# Substitutions in a minibinder against an SRPBCC family protein

The target is an SRPBCC family protein from Actinomycetes.

Target sequence: MMTFTRRVELPCTVADAFAALHDPAVFRRVSRPFLHFTPLDPTTFPERYESGKSYVVGAKAFGLVPLGAQEINPTTSRDAKRSVFVDNGRGVSGALGAMNHFHHTMTLEPSDHGATVLSDTLEWDAGLLSPAFYIGFRFFWWWRHRVMMRLARNW

Starting binder sequence: QPQPDEEEEEEEELAEIKEVIKEFAEEDDEDYAEVVEAFKNAFAALFKFANFSDEDKEALEEILRKLAQ

Predicted complex (target, then binder):
Amino acid sequence: MMTFTRRVELPCTVADAFAALHDPAVFRRVSRPFLHFTPLDPTTFPERYESGKSYVVGAKAFGLVPLGAQEINPTTSRDAKRSVFVDNGRGVSGALGAMNHFHHTMTLEPSDHGATVLSDTLEWDAGLLSPAFYIGFRFFWWWRHRVMMRLARNW
Amino acid sequence: QPQPDEEEEEEEELAEIKEVIKEFAEEDDEDYAEVVEAFKNAFAALFKFANFSDEDKEALEEILRKLAQ
């Protein structure tokens, strides 16, 4: 079992950041150019990801190399100061299917300046392959946060 | 065979990816070559245990080789 956490401050409100986490266009935009996603089941992206539903997407590295399929399975909650988006999905096939465990928690809290702190925590187990995923997650979540910082200026 | 304008687009896209990786490496006080080597090692492990076609392995190895140049 390995874990990784990264934090970023976004120039938007918690409510706007939370809405953005439900938006498949944001999901796709923050993943490019490193990962390109296509919807497999359902065969189209929804207008908004819904808590308790399952979405299967195909992933291609650099839009060229299939990595397999991934399930996105959101569970969301809000309390007085926090909004939480959990992806309980899993690797379904291909290289992504090597993960026996995957759990991704996104926590949104107000910052001291009226902006938002996003914390991403990943937990995974792929047996002997667990370290191979670590560099990918370090890089990919660094990239996602940088894109989110740019997009959040207009959320 | 790709057209000349397609080759220019591929080279520009590759250059953008290299700059992103360089920025990532700088934030972690790592050398660019060390980061690319870490990716190569990660994919080598995946190739041993996950089902990639020979064509897909070659495509990914080509991308990594170009990033290392």
């Amino acid at each position: 079992m390995m874990t990784f956490t990264r934090r970023v401050e976004l120039p938007c409100t918690v409510a706007d950041a939370f809405a953005a986490l439900h938006d498949p266009a944001v999901f796709r935009r923050v993943s490019r150019p490193f990962l390109h996603f296509t919807p497999l089941d359902p065969t189209t992206f929804p207008e908004r990801y819904e808590s308790g539903k399952s979405y299967v997407v195909g992933a291609k590295a650099f839009g060229l190399v299939p990595l397999g399929a991934q399930e996105i399975n959101p569970t969301t909650s809000r309390d007085a100061k926090r909004s939480v988006f959990v992806d309980n999905g899993r690797g379904v096939s291909g290289a992504l299917g090597a993960m026996n465990h995957f759990h991704h928690t996104m926590t949104l809290e107000p910052s001291d300046h009226g902006a938002t702190v996003l914390s991403d925590t990943l937990e995974w187990d792929a047996g002997l392959l667990s370290p191979a995923f670590y560099i990918g997650f370090r890089f990919f979540w660094w990239w996602r946060h940088r894109v989110m910082m740019r997009l959040a200026r207009n959320w | 065979q790709p057209q000349p304008d397609e080759e220019e687009e591929e080279e520009e896209e590759l250059a953008e990816i290299k700059e992103v990786i360089k920025e990532f490496a700088e934030e972690d006080d790592e050398d660019y070559a060390e980061v690319v080597e870490a990716f190569k090692n990660a994919f080598a492990a995946l190739f041993k245990f996950a089902n990639f076609s020979d064509e897909d392995k070659e495509a990914l190895e080509e991308i990594l080789r170009k990033l290392a140049q």

All structures and effects described here are computed, and none has been measured by experiment.

## Helix 1 and the loops

The mutant E27D/E30M/A45V/L46I alters binder helices 1 and 2 and the loop between them. In the starting design, the initial incumbent, Glu27 forms a salt bridge with target Arg6 and a hydrogen bond with target Trp142, and Glu30 pairs with target Arg138. Ala45 grazes target Leu129 and Ala132, while Leu46 rests on target Leu129 and Phe133. Computed binding is essentially unchanged, and the incumbent stays. Asp27 keeps the hydrogen bond and pairs with target Arg146 instead, Met30 gives up its salt bridge, and Val45 and Ile46 both meet target Ala132. These positions appear tolerant, although gains and losses could be cancelling.

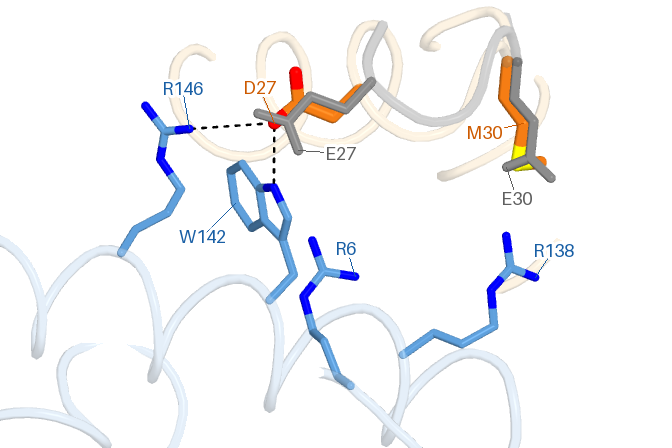
E27D/E30M near target Arg6, Arg138, Trp142 and Arg146, with old side chains in gray, new ones in orange and target residues in blue. Throughout, dashed lines are the polar contacts of just the one model drawn; only those that persist from model to model count as bonds in the text.

F24M replaces a helix 1 ring that lies against target Arg138, Phe139 and Trp142. Computed binding goes down sharply. Met24 still reaches both aromatic residues but loses the arginine, and a new contact between binder Ala42 and target Ile135 does not compensate. A flexible chain probably cannot supply the broad, flat surface this site favors.

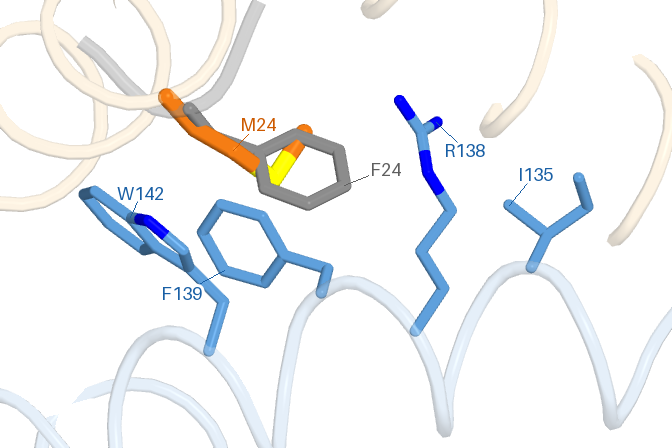
F24M with target Ile135, Arg138, Phe139 and Trp142.

F52L changes the loop after helix 2, where Phe52 covers target Val65, Leu67 and Ala95. The result is a large drop in computed binding. Leu52 only brushes target Ala95, and binder Leu60 loses contact with target Phe62. Leucine is hydrophobic too, but seems too small to span this patch.

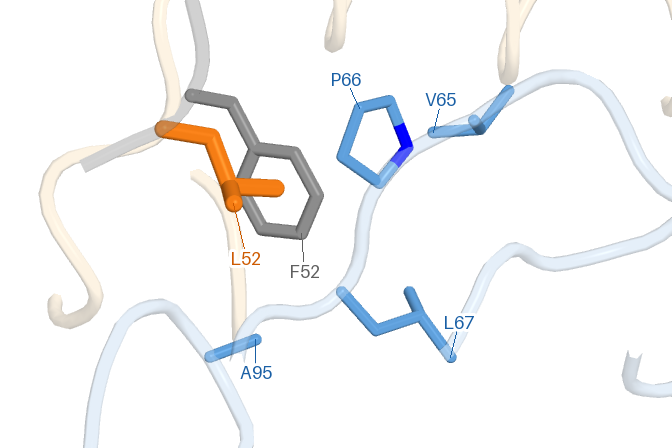
F52L with target Val65, Pro66, Leu67 and Ala95.

## The face toward target Phe34

In V20F/E30P/A45S/L46Y, the affected Val20 sits among target Phe34, Phe139, Trp142 and Trp143. Glu30 pairs with target Arg138, and Ala45 and Leu46 lie by target Leu129. Computed binding goes down steeply. The complex has no reliable predicted arrangement, so new contacts cannot be assigned. Crowding by the rings at positions 20 and 46 is plausible, as is backbone strain from proline, but no cause is isolated.

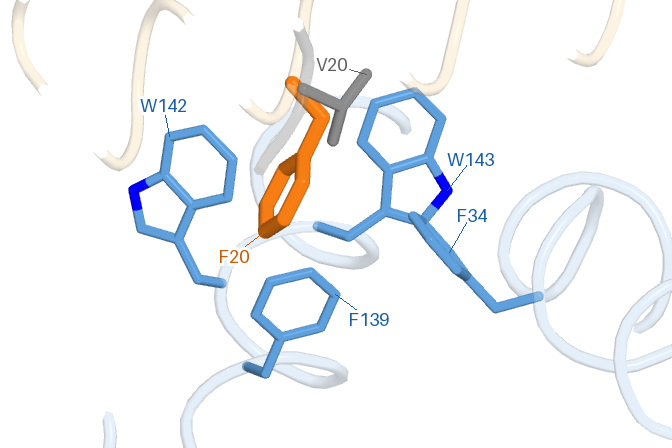
V20F with target Phe34, Phe139, Trp142 and Trp143.

I17N/A45R/F49M/D56V touches all three helices. Ile17 packs against target Phe34 and Phe62, and Phe49 against target Leu129. Ala45 is marginal to the interface, as is Asp56, beside target Val65 and Pro66. Computed binding goes far down, and the binder docks differently. Asn17 meets target Pro33 and hydrogen-bonds to target His36 and the Phe62 backbone. Arg45 finds no stable partner, and Met49 and Val56 make only faint contact. The new polar bonds may be poor compensation for lost hydrophobic packing.

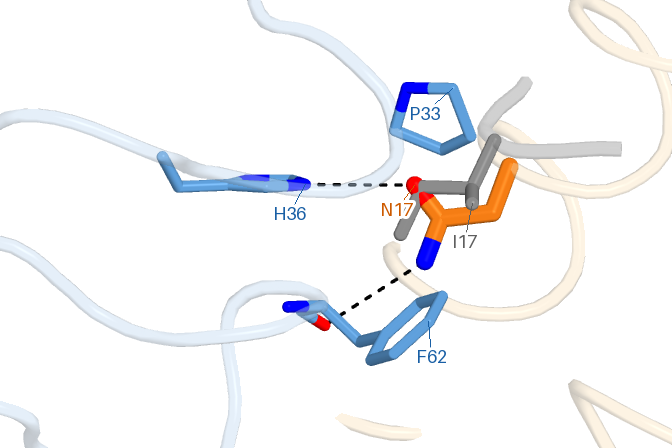
I17N with target Pro33, His36 and Phe62, with the old binder laid onto the new pose.

## Helices 2 and 3

A42S adds a hydroxyl to a helix 2 residue that sits against target Ala132. Computed binding holds level, and the substitution is not kept. Ser42 retains the contact and hydrogen-bonds to the backbone of that alanine, while binder Asp56 gains contact with target Pro66. The bond may only repay the cost of removing water from the hydroxyl.

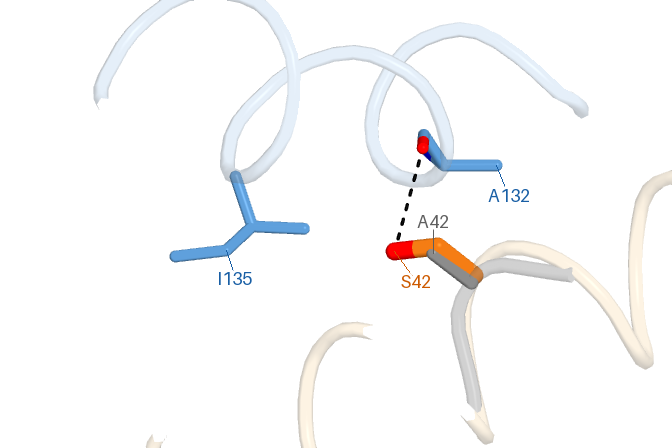
A42S with target Ala132 and Ile135.

D56W puts a large ring in helix 3, where Asp56 only skims target Val65 and Pro66. Computed binding goes down by a wide margin. Trp56 packs against both, and binder Ile17 and Ile63 gain contacts with target Pro33 and Leu64, respectively. However, binder Phe52 loses target Val65 and Leu67, as it also does when changed to leucine. The tryptophan probably displaces a more valuable neighbor.

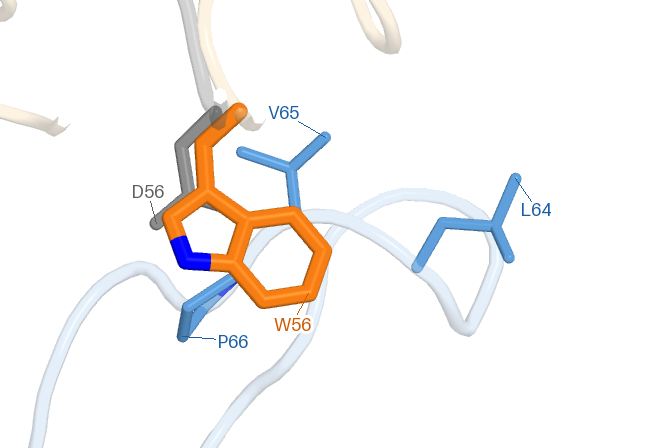
D56W with target Leu64, Val65 and Pro66.

D28Y/E30W/A42E/A45R replaces two acids that pair with target Arg138 and two alanines beside target Ala132. A large fall in computed binding follows. Tyr28 hydrogen-bonds to target Arg6 and lies on target Arg138 and Trp142, while Trp30 meets target Ile135. Glu42 and Arg45 contact target Ala132, and Glu42 also bonds to the backbone of target Gly136. But the salt bridges are gone, binder Phe24 loses target Arg138, and binder Phe39 loses target Ile135. The added bulk may disturb the central packing, though the individual effects cannot be separated.

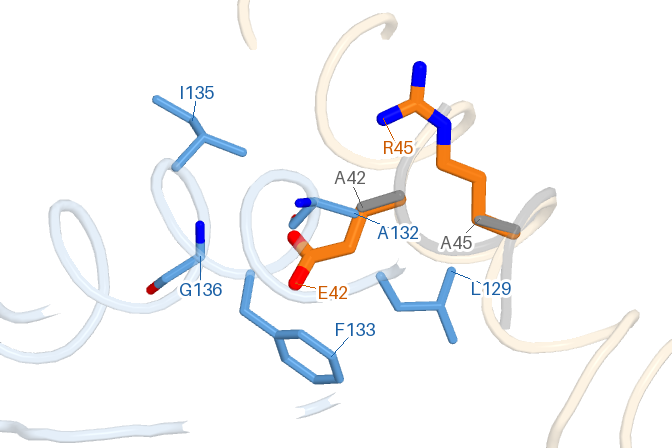
A42E/A45R with target Leu129, Ala132, Phe133, Ile135 and Gly136.

## The face toward target Arg138 and Trp142

F24Y adds a hydroxyl to the ring that contacts target Arg138, Phe139 and Trp142. Computed binding goes up, and this mutant becomes the incumbent. Tyr24 preserves that packing and adds a hydrogen bond to the arginine. Elsewhere in the binder, Ala42 gains contact with target Ile135 as Ala38 loses it, and Glu27 exchanges target Arg6 for Arg146. Together with F24M, this suggests that the site favors an aromatic ring and rewards a polar tip.

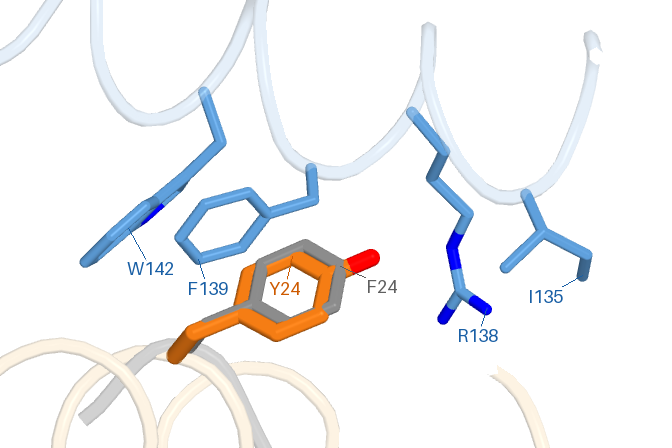
F24Y with target Ile135, Arg138, Phe139 and Trp142.

V20I/D28E/A50V/A59K is built on the Tyr24 design. Val20 occupies the target's aromatic cluster, Asp28 pairs with target Arg138, Ala50 touches target Ala95, and Ala59 hardly reaches target Val65. Computed binding goes up, and all four substitutions pass into the new incumbent. Ile20 keeps the cluster and extends to target Pro33, and the longer Glu28 bridges both target Arg6 and Arg138. Val50 stays on target Ala95 and Lys59 lies against target Val65, although binder Leu46 loses target Phe133. Modest extensions probably improve the fit, but none can be credited alone.

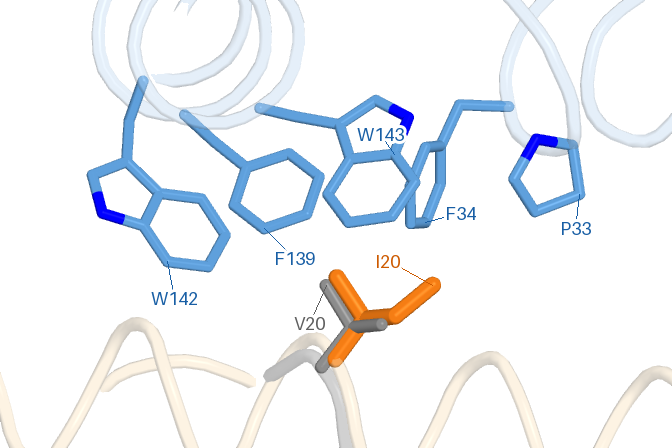
V20I with target Pro33, Phe34, Phe139, Trp142 and Trp143.

## Around binder position 39

In E27D/E30L/F39L/A42P, the outgoing Glu27 engages target Trp142 and Arg146, and Glu30 pairs with target Arg138. Phe39 covers target Ile135 and Phe139, and Ala42 contacts target Ala132 and Ile135. Computed binding goes down. Asp27 retains its partners, Leu30 has none, Leu39 keeps only target Phe139, and Pro42 shifts toward target Gly136. Binder Leu46 and Phe49 lose target Leu129 and Leu128, respectively, and Glu28 loses target Arg6. The smaller residue at 39 and a proline within helix 2 may both disturb that helix's seating.

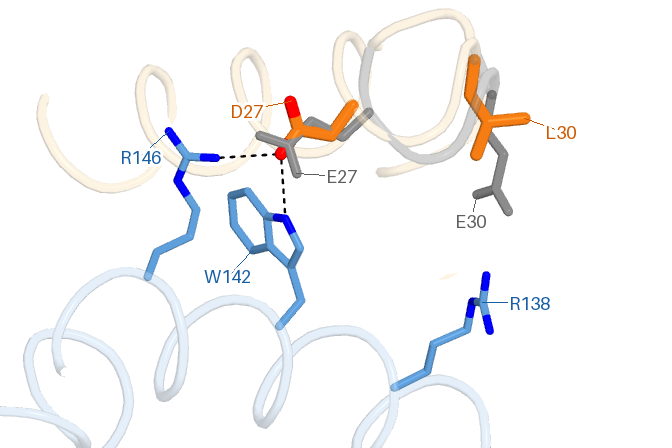
E27D/E30L with target Arg138, Trp142 and Arg146.

F39L alone removes the ring from target Ile135 and Phe139. Here too, computed binding goes down. Leu39 scarcely reaches target Ile135, while binder Ile20 loses target Phe139 and binder Lys59 loses target Val65. Phenylalanine thus appears both to fill its own site and to support packing elsewhere.

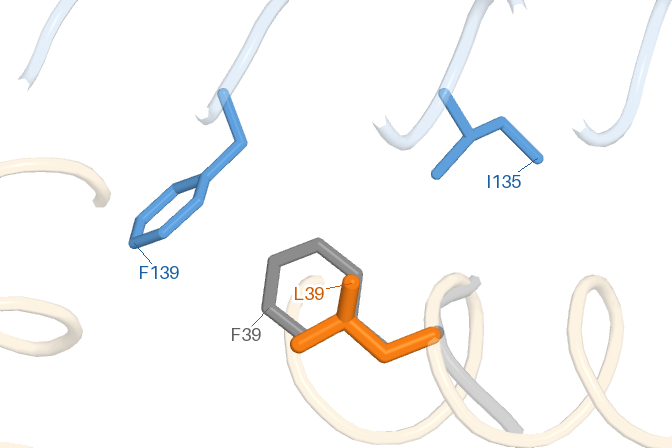
F39L with target Ile135 and Phe139.

E27D/E30D/F39I/F52P shortens the acids facing target Arg146 and Arg138. It also replaces Phe39, on target Ile135 and Phe139, and Phe52, on target Val65 and Leu67. The mutant sends computed binding far down. Asp27 keeps its contacts, but Asp30, Ile39 and Pro52 have no lasting ones. Helix 3 loses packing on target Val65 and Phe62, despite new contacts from binder Phe43 and Leu46. Removing both rings is the likely cause, since replacing either with leucine is costly.

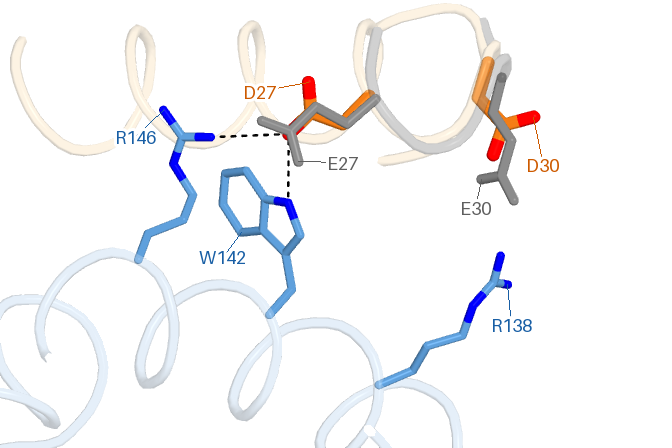
E27D/E30D with target Arg138, Trp142 and Arg146.

E23Q/F39Y/A42Q/L60Y neutralizes Glu23, which lies on target Trp142 and pairs with target Arg146. It also enlarges Phe39 and Ala42, both on target Ile135, and Leu60, on target Phe62 and Val65. Computed binding goes down heavily. Gln23 loses the salt bridge, as binder Glu28 does with target Arg6. Tyr39 and Gln42 both lose target Ile135, although Gln42 bonds to the backbone of target Ala132. Tyr60 keeps the leucine's partners. Weaker charge pairing and poorer helix 2 packing may share the responsibility.

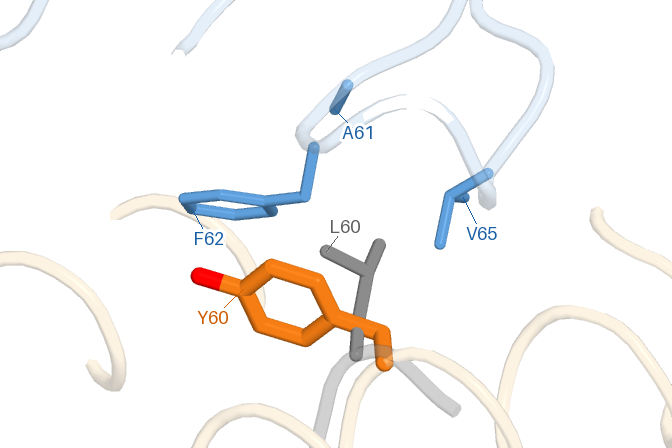
L60Y with target Ala61, Phe62 and Val65.

## Rim and center of the interface

E27D alone shortens the acid that engages target Trp142 and Arg146. Computed binding barely moves, and Glu27 is retained. Asp27 makes the same interactions, so either length seems adequate, and this substitution is unlikely to explain the losses in mutants that include it.

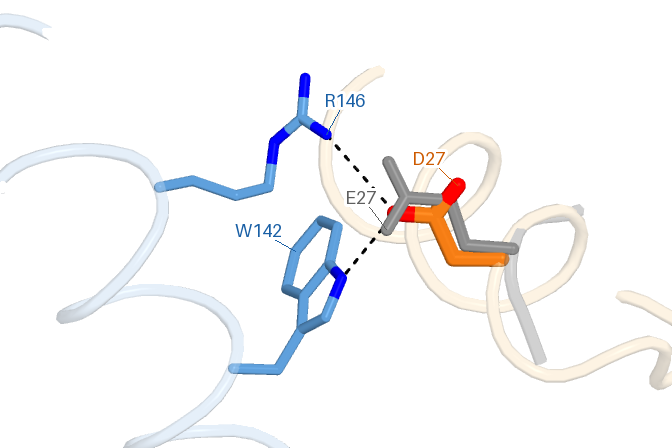
E27D with target Trp142 and Arg146.

E10L changes a helix 1 residue with no persistent target contact. There is no real shift in computed binding, so the incumbent stands. Leu10 reaches target Leu64, but this contact is perhaps too peripheral to matter.

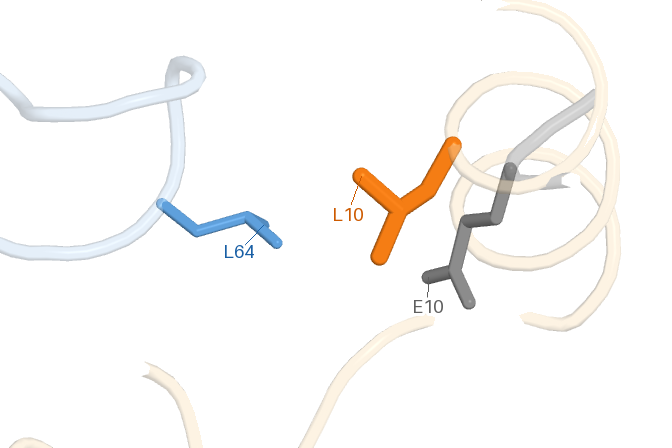
E10L with target Leu64.

L46I exchanges the leucine on target Leu129 for its isomer. Computed binding stays about the same, and leucine remains. Ile46 contacts target Ala132 instead, while binder Asp56 and Lys59 lose target Val65. One hydrophobic contact apparently substitutes for another.

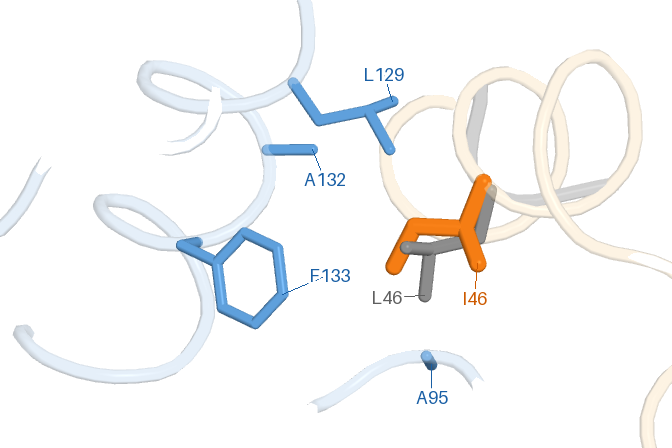
L46I with target Ala95, Leu129, Ala132 and Phe133.

A45T enlarges a residue that just brushes target Leu129 and Ala132. The effect on computed binding is negligible, and the substitution is set aside. Thr45 packs against target Ala132, much as valine does, suggesting room for a small branched side chain but little reward.

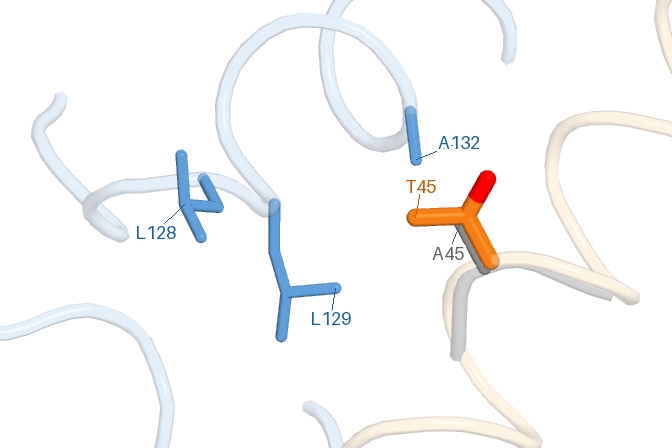
A45T with target Leu128, Leu129 and Ala132.

I20L/Y24M/A38I/V50M alters Ile20 in the target's aromatic cluster and Tyr24 on target Arg138, Phe139 and Trp142. Ala38 grazes target Ile135, and Val50 touches target Ala95. Computed binding goes down markedly. Leu20 loses target Phe139 and Trp142, Met24 loses target Arg138, and binder Phe52 loses target Leu67. Ile38 now packs on target Ile135 and Met50 also reaches target Leu129, without rescuing the mutant. Given the F24M result, losing the ring at 24 probably contributes substantially.

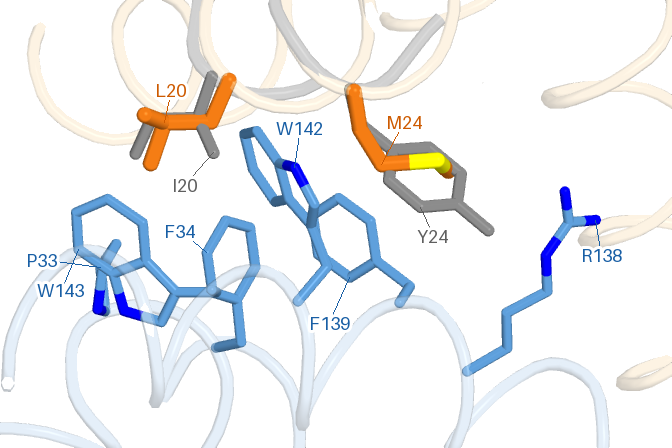
I20L/Y24M with target Pro33, Phe34, Arg138, Phe139, Trp142 and Trp143.

## What the target favors

The best design carries V20I/F24Y/D28E/A50V/A59K. Its computed binding is above that of the start, and its interface is predicted with confidence.

Final binder sequence: QPQPDEEEEEEEELAEIKEIIKEYAEEEDEDYAEVVEAFKNAFAALFKFVNFSDEDKEKLEEILRKLAQ

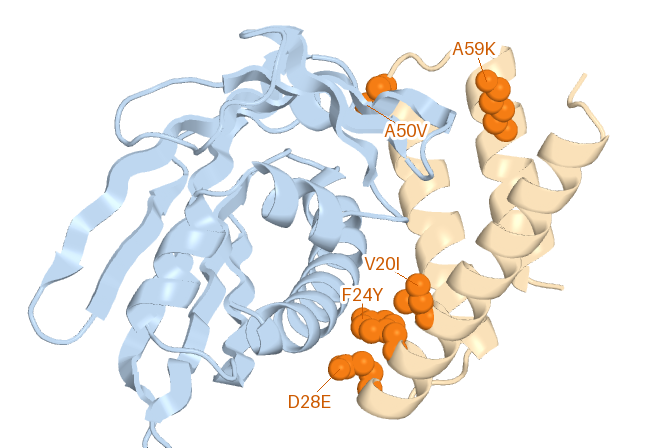
The whole final complex, with the target in pale blue, the binder in pale orange and side chains that differ from the start as orange spheres.

The predictions favor aromatic residues at three binder positions: tyrosine at 24 against target Arg138, Phe139 and Trp142, phenylalanine at 39 on target Ile135 and Phe139, and phenylalanine at 52 on target Val65 and Leu67. On evidence from combined substitutions only, they also favor isoleucine at 17 and 20, beside target Pro33 and Phe34, and acids at 23 and 28, facing the target's arginines. Position 27 accepts either acid, 42 and 45 accept small side chains, and 46 accepts leucine or isoleucine.

The predictions argue against swapping the three rings for nonaromatic side chains, and against bulk at 56 that can displace binder Phe52. Large residues or proline at 42 are also suspect, though seen only in combination. Extra contacts at the rim bring little computed benefit and do not make up for disturbed aromatic packing.